# Nanobody edits against a RelE/ParE family toxin

The target is a type II toxin-antitoxin system RelE/ParE family toxin from Brevundimonas sp.

Target sequence: MNRAVVYTLAAERDLLAIYRFIARDKPDAALAYVTDIREKLESLAEFPMMGRAVGKARLWPVQPNALAKYRVLQREVEIIRIVYAGQGL

Starting nanobody, numbered sequentially: QVQLQESGGGLVQAGGSLRLSCAASGGTFSSYNMGWFRQAPGKEREFVAASVSVIDFTYYADSVRGRFTISRDNAKNTVYLEMNSLKPEDTAVYYCAAADAEVIDLVDPSDIRFWGQGTQVTVSS

A model of the two together, with the target as the first chain:
């Protein structure tokens, strides 16, 4: 199955908020962290079912301190939300 | 029909600690994401902490991170808030909150399905 990974506006805003929170003290770490999240979410194109199902969505802890909510569609994996715990870089 | 009842509030000196409990009844506790909010006089109710049920994942408002810890005991249908290094600005009525399992961002009060009645926490200087 050849799926694209796409982001809702809310998920893009979530990533920006995570970046801004970390960058207040550690701007290089903030960029690295958000870049790593995006790279790891790309694996859902190949392995869309690895997150734990909840209703019509799936949850996957993309980092120890970041949780992604996504859904699997016919041609896409859609990242809906990303929640950041604010701990443990 | 879930009912939430908080306990453990009270008066504590600045720098002290308190542990709040929230007992859930009338539903399947393990199917809800749980959180704590607080409301100081004249202010809006604000997010404090959340515990996602399906994945063991917790997160906090910036103002309490490192001082407060949310935990849950599914066997007892109870969620806890351990509050350490308390400050006068933590003075508020604290509310237990429950959201449906697919709602993982509990920051907005409008996404909460059930509320407790609240317990007063007062931190004196």
């Amino acid at each position: 199955m050849n799926r694209a990974v796409v982001y809702t506006l809310a998920a893009e805003r979530d990533l920006l908020a995570i970046y801004r929170f970390i960058a207040r003290d550690k701007p290089d770490a903030a960029l690295a962290y958000v870049t790593d999240i995006r790279e790891k979410l790309e694996s859902l194109a190949e392995f869309p079912m690895m997150g734990r199902a909840v209703g019509k969505a799936r949850l996957w802890p993309v980092q120890p301190n970041a949780l992604a909510k996504y859904r699997v569609l016919q041609r896409e994996v859609e990242i809906i939300r990303i929640v950041y715990a604010g701990q443990g870089l | 029909q879930v009912q939430l009842q908080e306990s453990g509030g009270g008066l504590v000196q600045a720098g002290g600690s308190l542990r709040l409990s929230c007992a859930a009844s009338g539903g399947t506790f393990s199917s809800y994401n749980m959180g704590w909010f607080r409301q100081a006089p004249g202010k809006e109710r604000e997010f404090v902490a959340a515990s996602v049920s399906v994945i063991d994942f917790t997160y906090y408002a910036d103002s309490v991170r490192g001082r407060f810890t949310i935990s849950r005991d599914n066997a007892k249908n109870t969620v806890y808030l351990e509050m350490n290094s308390l400050k006068p600005e933590d003075t508020a009525v604290y509310y237990c909150a429950a959201a449906d399992a697919e709602v993982i961002d509990l920051v907005d009060p409008s996404d909460i399905r059930f509320w407790g009645q609240g317990t007063q926490v007062t931190v004196s200087s």

All structures and binding outcomes here are computer predictions rather than measurements.

## 1. Phe57 to Leu

The first round changes Phe57, in the binder's CDR2, to Leu. The ring rests against target Asn65, Ala66, Leu67, Val83 and Ala85. Predicted affinity falls sharply, and the starting design remains the incumbent. The variant cannot be placed reliably, perhaps because leucine is too small to span this broad patch.

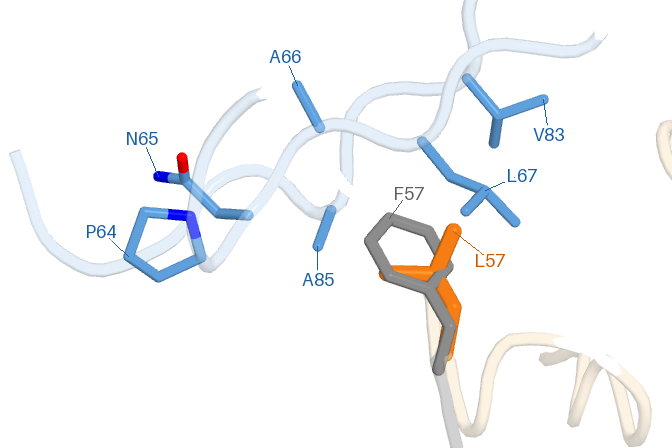
Phe57 (gray, old) to Leu (orange, new) near target Asn65, Leu67 and Val83 (blue), with the variant laid onto the earlier pose. Dashes in these pictures mark polar contacts in a single prediction; the text follows the consensus of the predictions, so the two can differ.

## 2. Phe57 to Tyr

Tyr adds a hydroxyl to the same binder ring, which lies over target Leu67 and its neighbors. The edit is predicted to be neutral and is not kept. The nanobody adopts a different pose, with Tyr57 touching and hydrogen-bonding to target Glu12 and Arg38, so the tie does not show that tyrosine fits the original site.

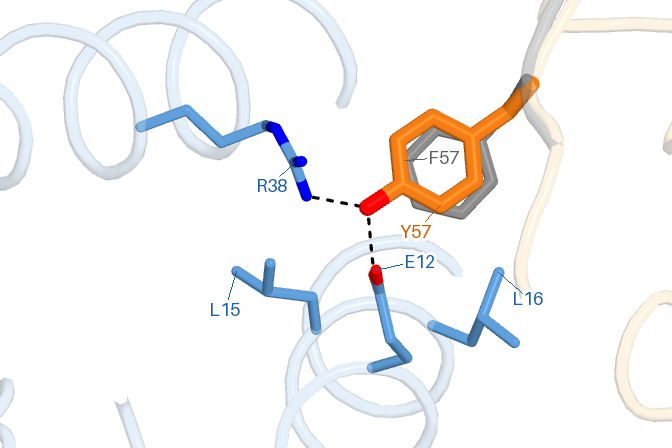
Phe57 to Tyr near target Glu12 and Arg38, with the old binder laid onto the new pose.

## 3. Val54 to Leu

Binder Val54, in CDR2, becomes Leu. It lies against target Arg52 and forms a backbone hydrogen bond with it. Predicted affinity holds level, and the incumbent stands. Leucine preserves both interactions and also reaches the target's own Val54, an addition that apparently counts for little.

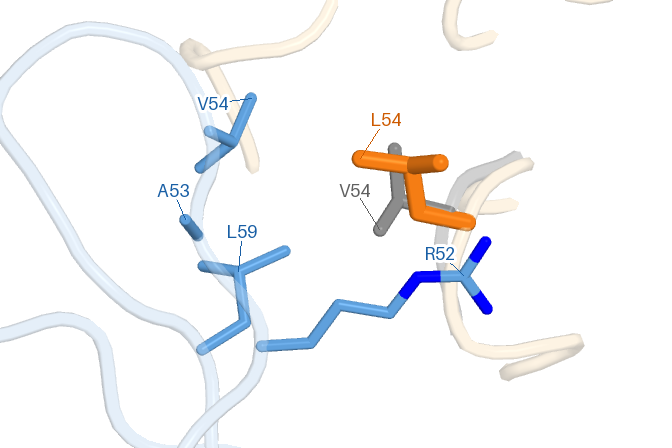
Binder Val54 to Leu beside target Arg52, Val54 and Leu59.

## 4. Ile55 to Phe

Ile55 of the binder's CDR2, which meets target Leu59, Pro61 and Leu67, becomes Phe. The variant is expected to be a stronger binder and becomes the incumbent. The ring retains all three partners and adds target Arg52. Fuller coverage of this largely nonpolar surface probably outweighs the loss of binder Val54's backbone hydrogen bond.

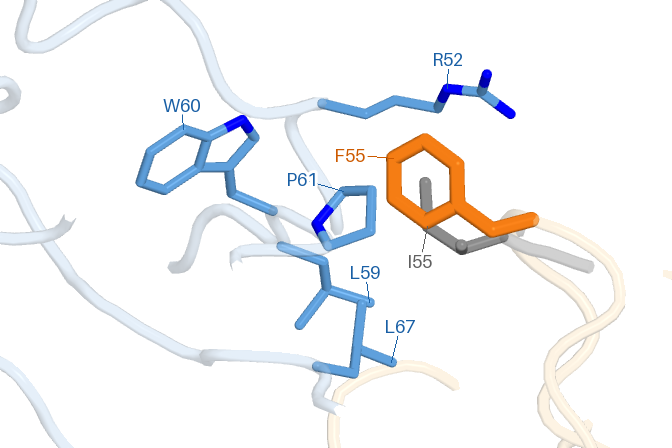
Ile55 to Phe among target Arg52, Leu59, Pro61 and Leu67.

## 5. Tyr59 to Leu

Binder Tyr59, also in CDR2, covers target Val83 and Ala85 and is replaced by Leu. The calculation disfavors the edit. Leucine only grazes target Tyr84 and Ala85, while binder Val52 and Asp62 lose their packing against target Leu67 and Phe21, respectively. The shorter side chain seems to loosen the surrounding interface.

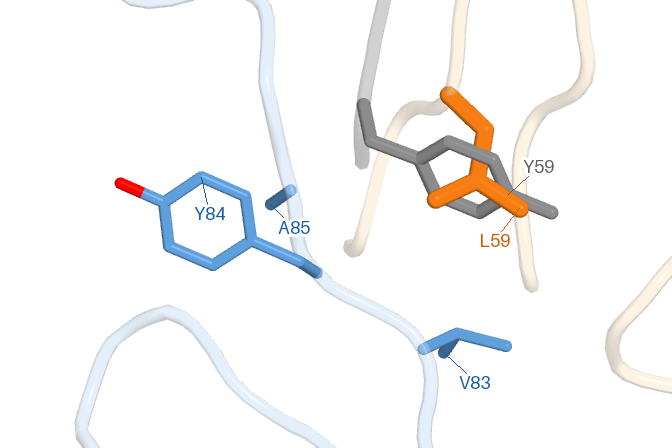
Tyr59 to Leu beside target Val83, Tyr84 and Ala85.

## 6. Tyr59 to Met

Flexible Met takes the place of binder Tyr59 over target Val83 and Ala85. This variant is inferior to the incumbent by the score. Methionine reaches Val83 but not Ala85, and binder Val52 again parts from target Leu67. A slender chain is probably a poor substitute for tyrosine's flat face.

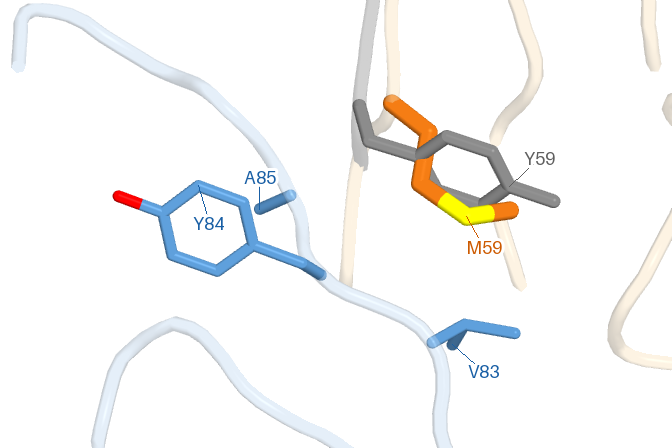
Tyr59 to Met beside target Val83, Tyr84 and Ala85.

## 7. Thr58 to Phe

Thr58, a binder CDR2 residue that just brushes target Ala85, becomes Phe. The calculation is essentially indifferent, so Thr stays. Phenylalanine makes the same marginal contact, suggesting that extra bulk has little to engage here.

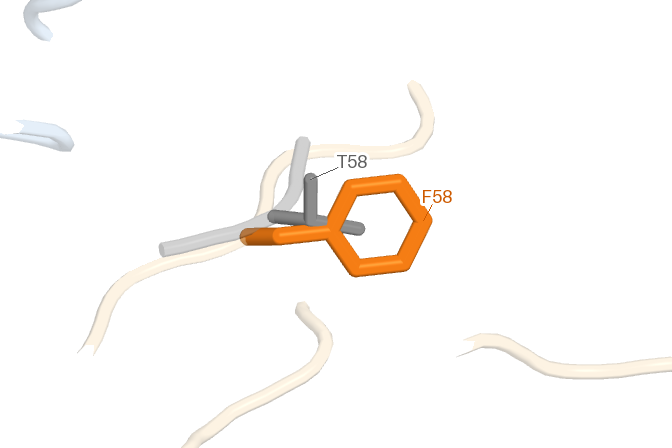
Thr58 to Phe, with no target residue close enough to be drawn.

## 8. Tyr59 to Ile

Binder Tyr59, the cover for target Val83 and Ala85, now becomes the branched Ile. Predicted affinity falls. Isoleucine retains only Val83, and binder Val52 loses target Leu67. Binder Glu102 gains contact with target Val54, but this apparently does not compensate for the thinner packing.

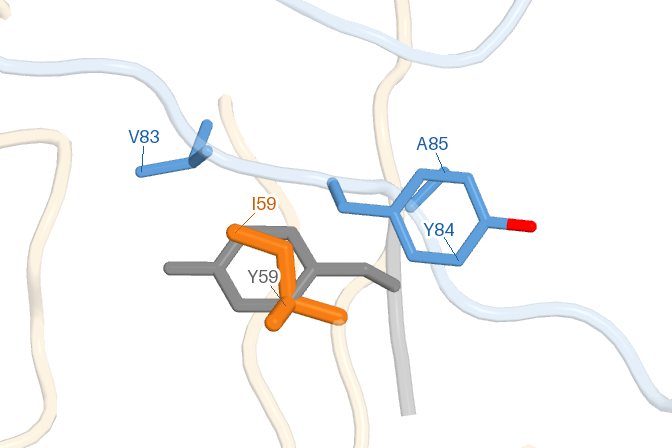
Tyr59 to Ile beside target Val83, Tyr84 and Ala85.

## 9. Val52 to Pro

Val52, in the binder's CDR2, touches target Leu67 and is changed to Pro. The edit is predicted to be strongly deleterious, and no dependable pose emerges. Proline restricts the backbone and removes an amide hydrogen, which may distort the loop carrying binder Phe55 and Phe57.

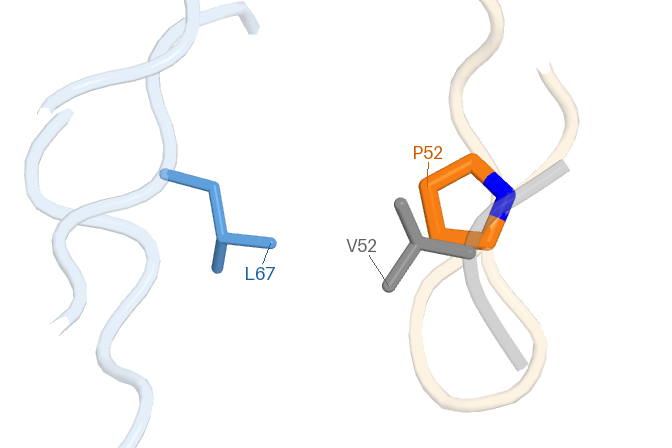
Val52 to Pro near target Leu67.

## 10. Phe57 to Leu

Binder Phe57 is again changed to Leu, this time with Phe55 present. The old ring still spans target Asn65 to Leu67, Val83 and Ala85. The variant is expected to be a much weaker binder. Its placement is again uncertain, so the ring at 55 seems unable to stand in for the one at 57.

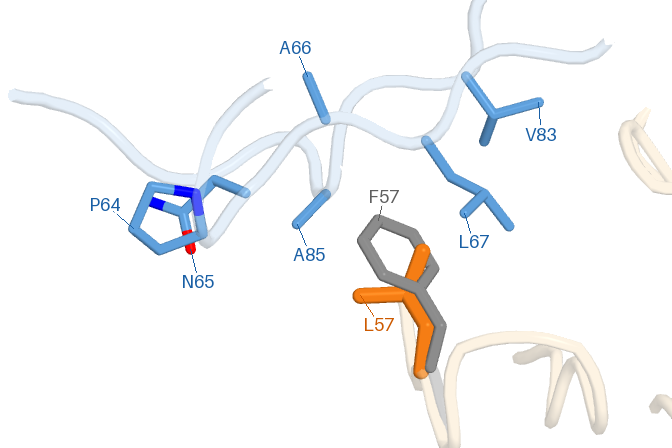
Phe57 to Leu near target Asn65, Leu67 and Val83, with the variant laid onto the earlier pose.

## 11. Phe55 to Leu

Binder Phe55, which contacts target Arg52, Leu59, Pro61 and Leu67, becomes Leu. The two designs are comparable by the score, and Phe55 is retained. The variant docks differently, with Leu55 against target Tyr19, so the result says little about leucine at the original site.

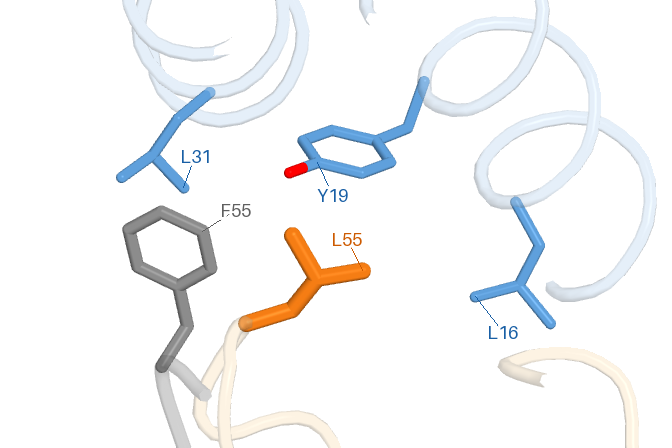
Phe55 to Leu near target Leu16, Tyr19 and Leu31, with the old binder laid onto the new pose.

## 12. Ile104 to Trp

Ile104, in the binder's CDR3, sits among target Leu59, Leu67, Lys69 and Val83 and is enlarged to Trp. The calculation strongly disfavors this edit and yields no trustworthy pose. The indole is plausibly too large for the space that isoleucine fills.

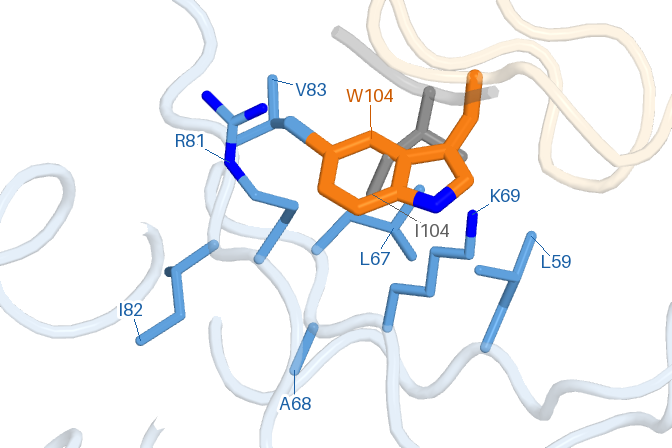
Ile104 to Trp among target Leu59, Leu67, Lys69 and Val83.

## 13. Phe55 to Gln

Polar Gln replaces binder Phe55 against target Arg52, Leu59, Pro61 and Leu67. Predicted affinity falls. Glutamine holds only Pro61 and Leu67, and its amide is probably a poor match for these nonpolar side chains.

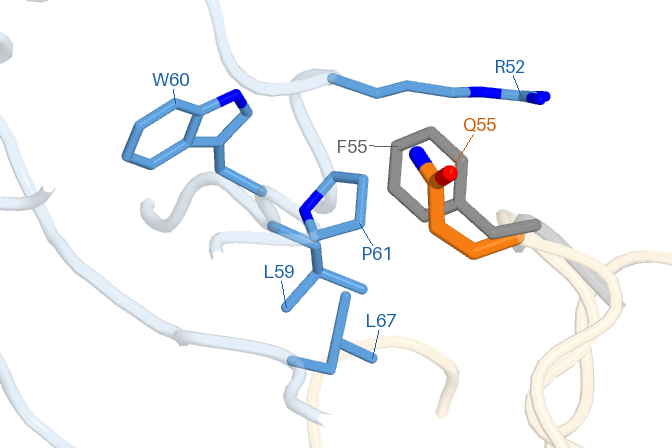
Phe55 to Gln among target Arg52, Leu59, Pro61 and Leu67.

## 14. Tyr59 to Gly

Changing binder Tyr59 to Gly removes the side chain lying over target Val83 and Ala85. The variant is far inferior by the score. Glycine scarcely reaches target Tyr84 and Ala85, and the salt bridge from binder Asp62 to target Arg24 disappears. These losses likely outweigh a new hydrogen bond from binder Glu102 to the backbone of target Lys56.

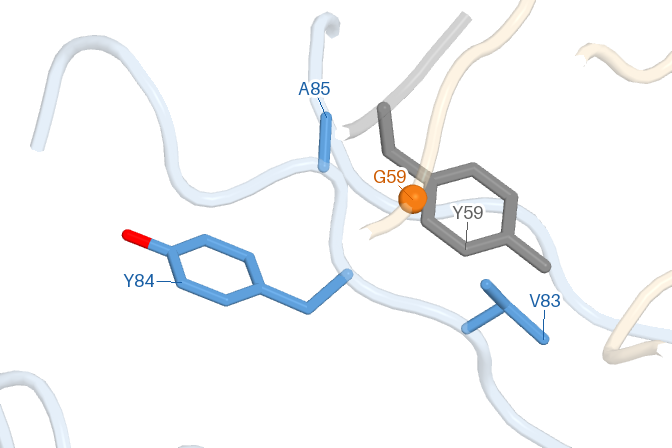
Tyr59 to Gly beside target Val83, Tyr84 and Ala85.

## 15. Ile104 to Gly

Binder Ile104 is reduced to Gly, withdrawing its side chain from target Leu59, Leu67, Lys69 and Val83. Predicted affinity falls steeply, and the binding mode is unresolved. Together with the tryptophan result, this suggests a site that needs filling but has limited room.

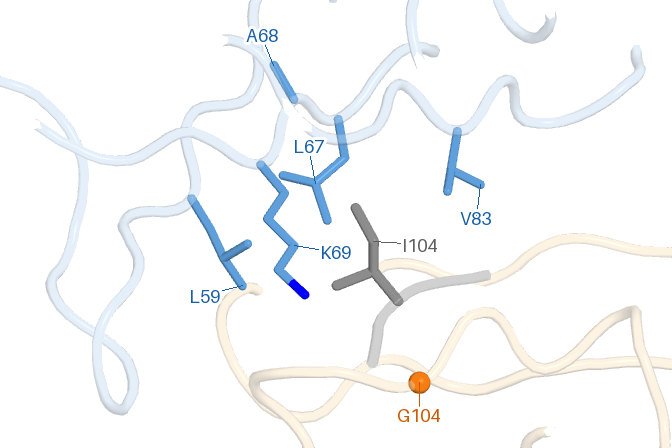
Ile104 to Gly near target Leu59, Leu67, Lys69 and Val83, with the variant laid onto the earlier pose.

## 16. Tyr59 to Phe

Phe removes only the hydroxyl from binder Tyr59, whose ring meets target Val83 and Ala85. The edit is predicted to be deleterious. Both contacts survive, and binder Glu102 even gains contact with target Val54 and a hydrogen bond to the Lys56 backbone. The hydroxyl appears to matter, but the contacts do not reveal why.

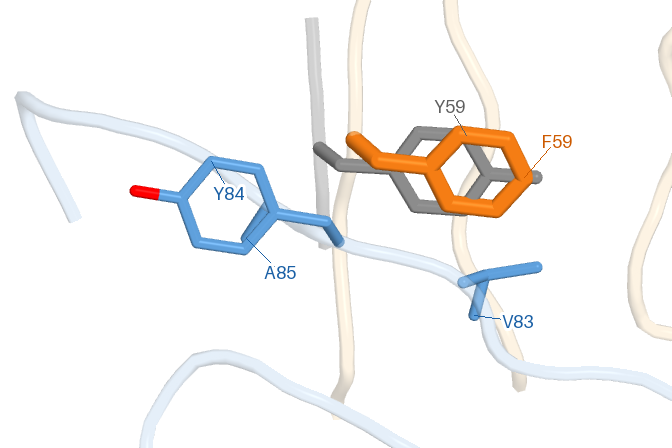
Tyr59 to Phe beside target Val83, Tyr84 and Ala85.

## 17. Asp105 to Ser

Asp105, in the binder's CDR3, becomes Ser. In the incumbent it rests against target Arg81 and forms a salt bridge with it, while lying close to the like-charged target Asp14. Predicted affinity rises, and this variant, carrying Phe55 and Ser105, takes over as incumbent. Serine hydrogen-bonds to Arg81 without bringing a negative charge near Asp14, so relief of repulsion probably more than repays the lost salt bridge.

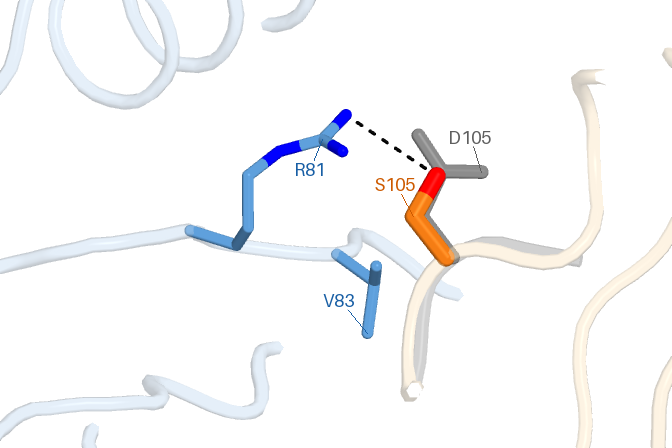
Asp105 to Ser beside target Arg81 and Val83.

## 18. Phe57 to Leu

On the new incumbent, Leu again replaces binder Phe57 over target Asn65, Ala66, Leu67, Val83 and Ala85. The calculation heavily disfavors it. This time a pose is available: leucine keeps only Asn65 and Ala85, and binder Val52 also loses target Leu67. This supports the inference that the ring is needed to cover the patch's hydrophobic core.

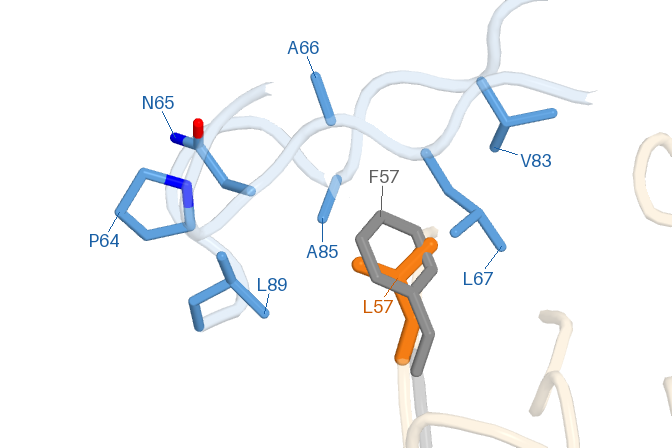
Phe57 to Leu near target Asn65, Ala66, Leu67, Val83 and Ala85.

## 19. Tyr59 to Pro

Binder Tyr59, still against target Val83 and Ala85, becomes Pro. A much weaker binder is expected. Proline touches both residues, but binder Val52 loses target Leu67 and binder Ile104 loses a contact with target Arg81. Its constrained backbone may shift the neighboring parts of the interface.

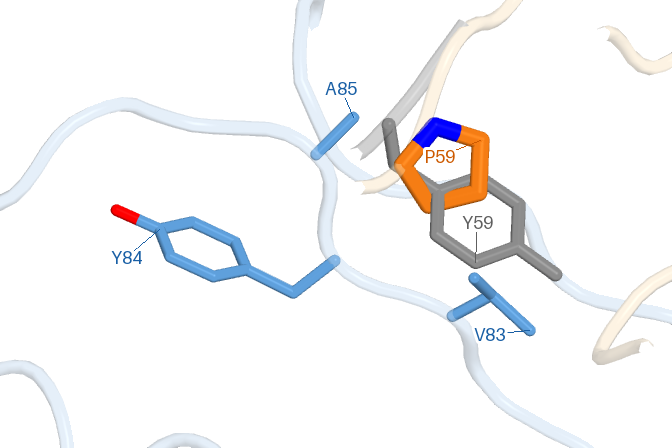
Tyr59 to Pro beside target Val83, Tyr84 and Ala85.

## What the target favors

The best design carries two edits, Ile55 to Phe and Asp105 to Ser. Its interface is modelled with confidence, and its predicted affinity is far above that of the starting nanobody.

Final sequence: QVQLQESGGGLVQAGGSLRLSCAASGGTFSSYNMGWFRQAPGKEREFVAASVSVFDFTYYADSVRGRFTISRDNAKNTVYLEMNSLKPEDTAVYYCAAADAEVISLVDPSDIRFWGQGTQVTVSS

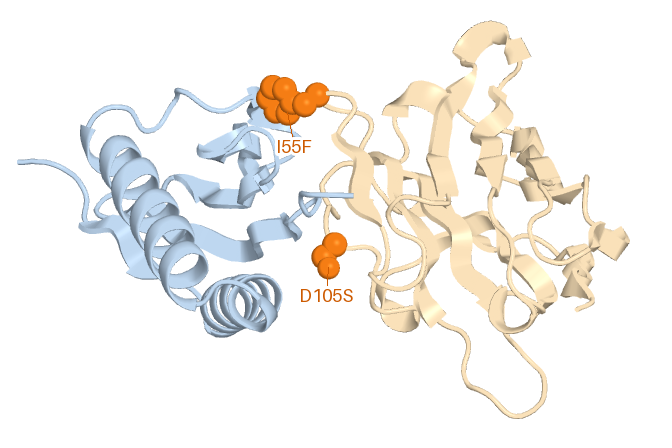
The final complex, with the target pale blue, the binder pale orange, and the edited Phe55 and Ser105 side chains as orange spheres.

The predictions favor close coverage of the nonpolar surface formed by target Leu59, Pro61, Leu67, Val83 and Ala85. On the binder, this means phenylalanine at 55 and 57, a medium-sized aliphatic residue such as isoleucine at 104, and tyrosine at 59, where even phenylalanine falls short. At 105, a small uncharged hydrogen-bonding side chain is preferred between target Arg81 and Asp14.

Binder Asp62, Arg65 and Glu102 supply polar links to target Arg24, Ala85 and Lys69, respectively, although none is tested by an edit. Extra bulk at binder positions 54 and 58 brings no predicted gain.

The calculation argues against proline at binder positions 52 and 59, glutamine at 55, leucine at 57, glycine or aliphatic residues at 59, tryptophan or glycine at 104, and a negative charge at 105. Tyr57 and Leu55 tie with their incumbents only in different poses, so neither is established as a substitute at this site.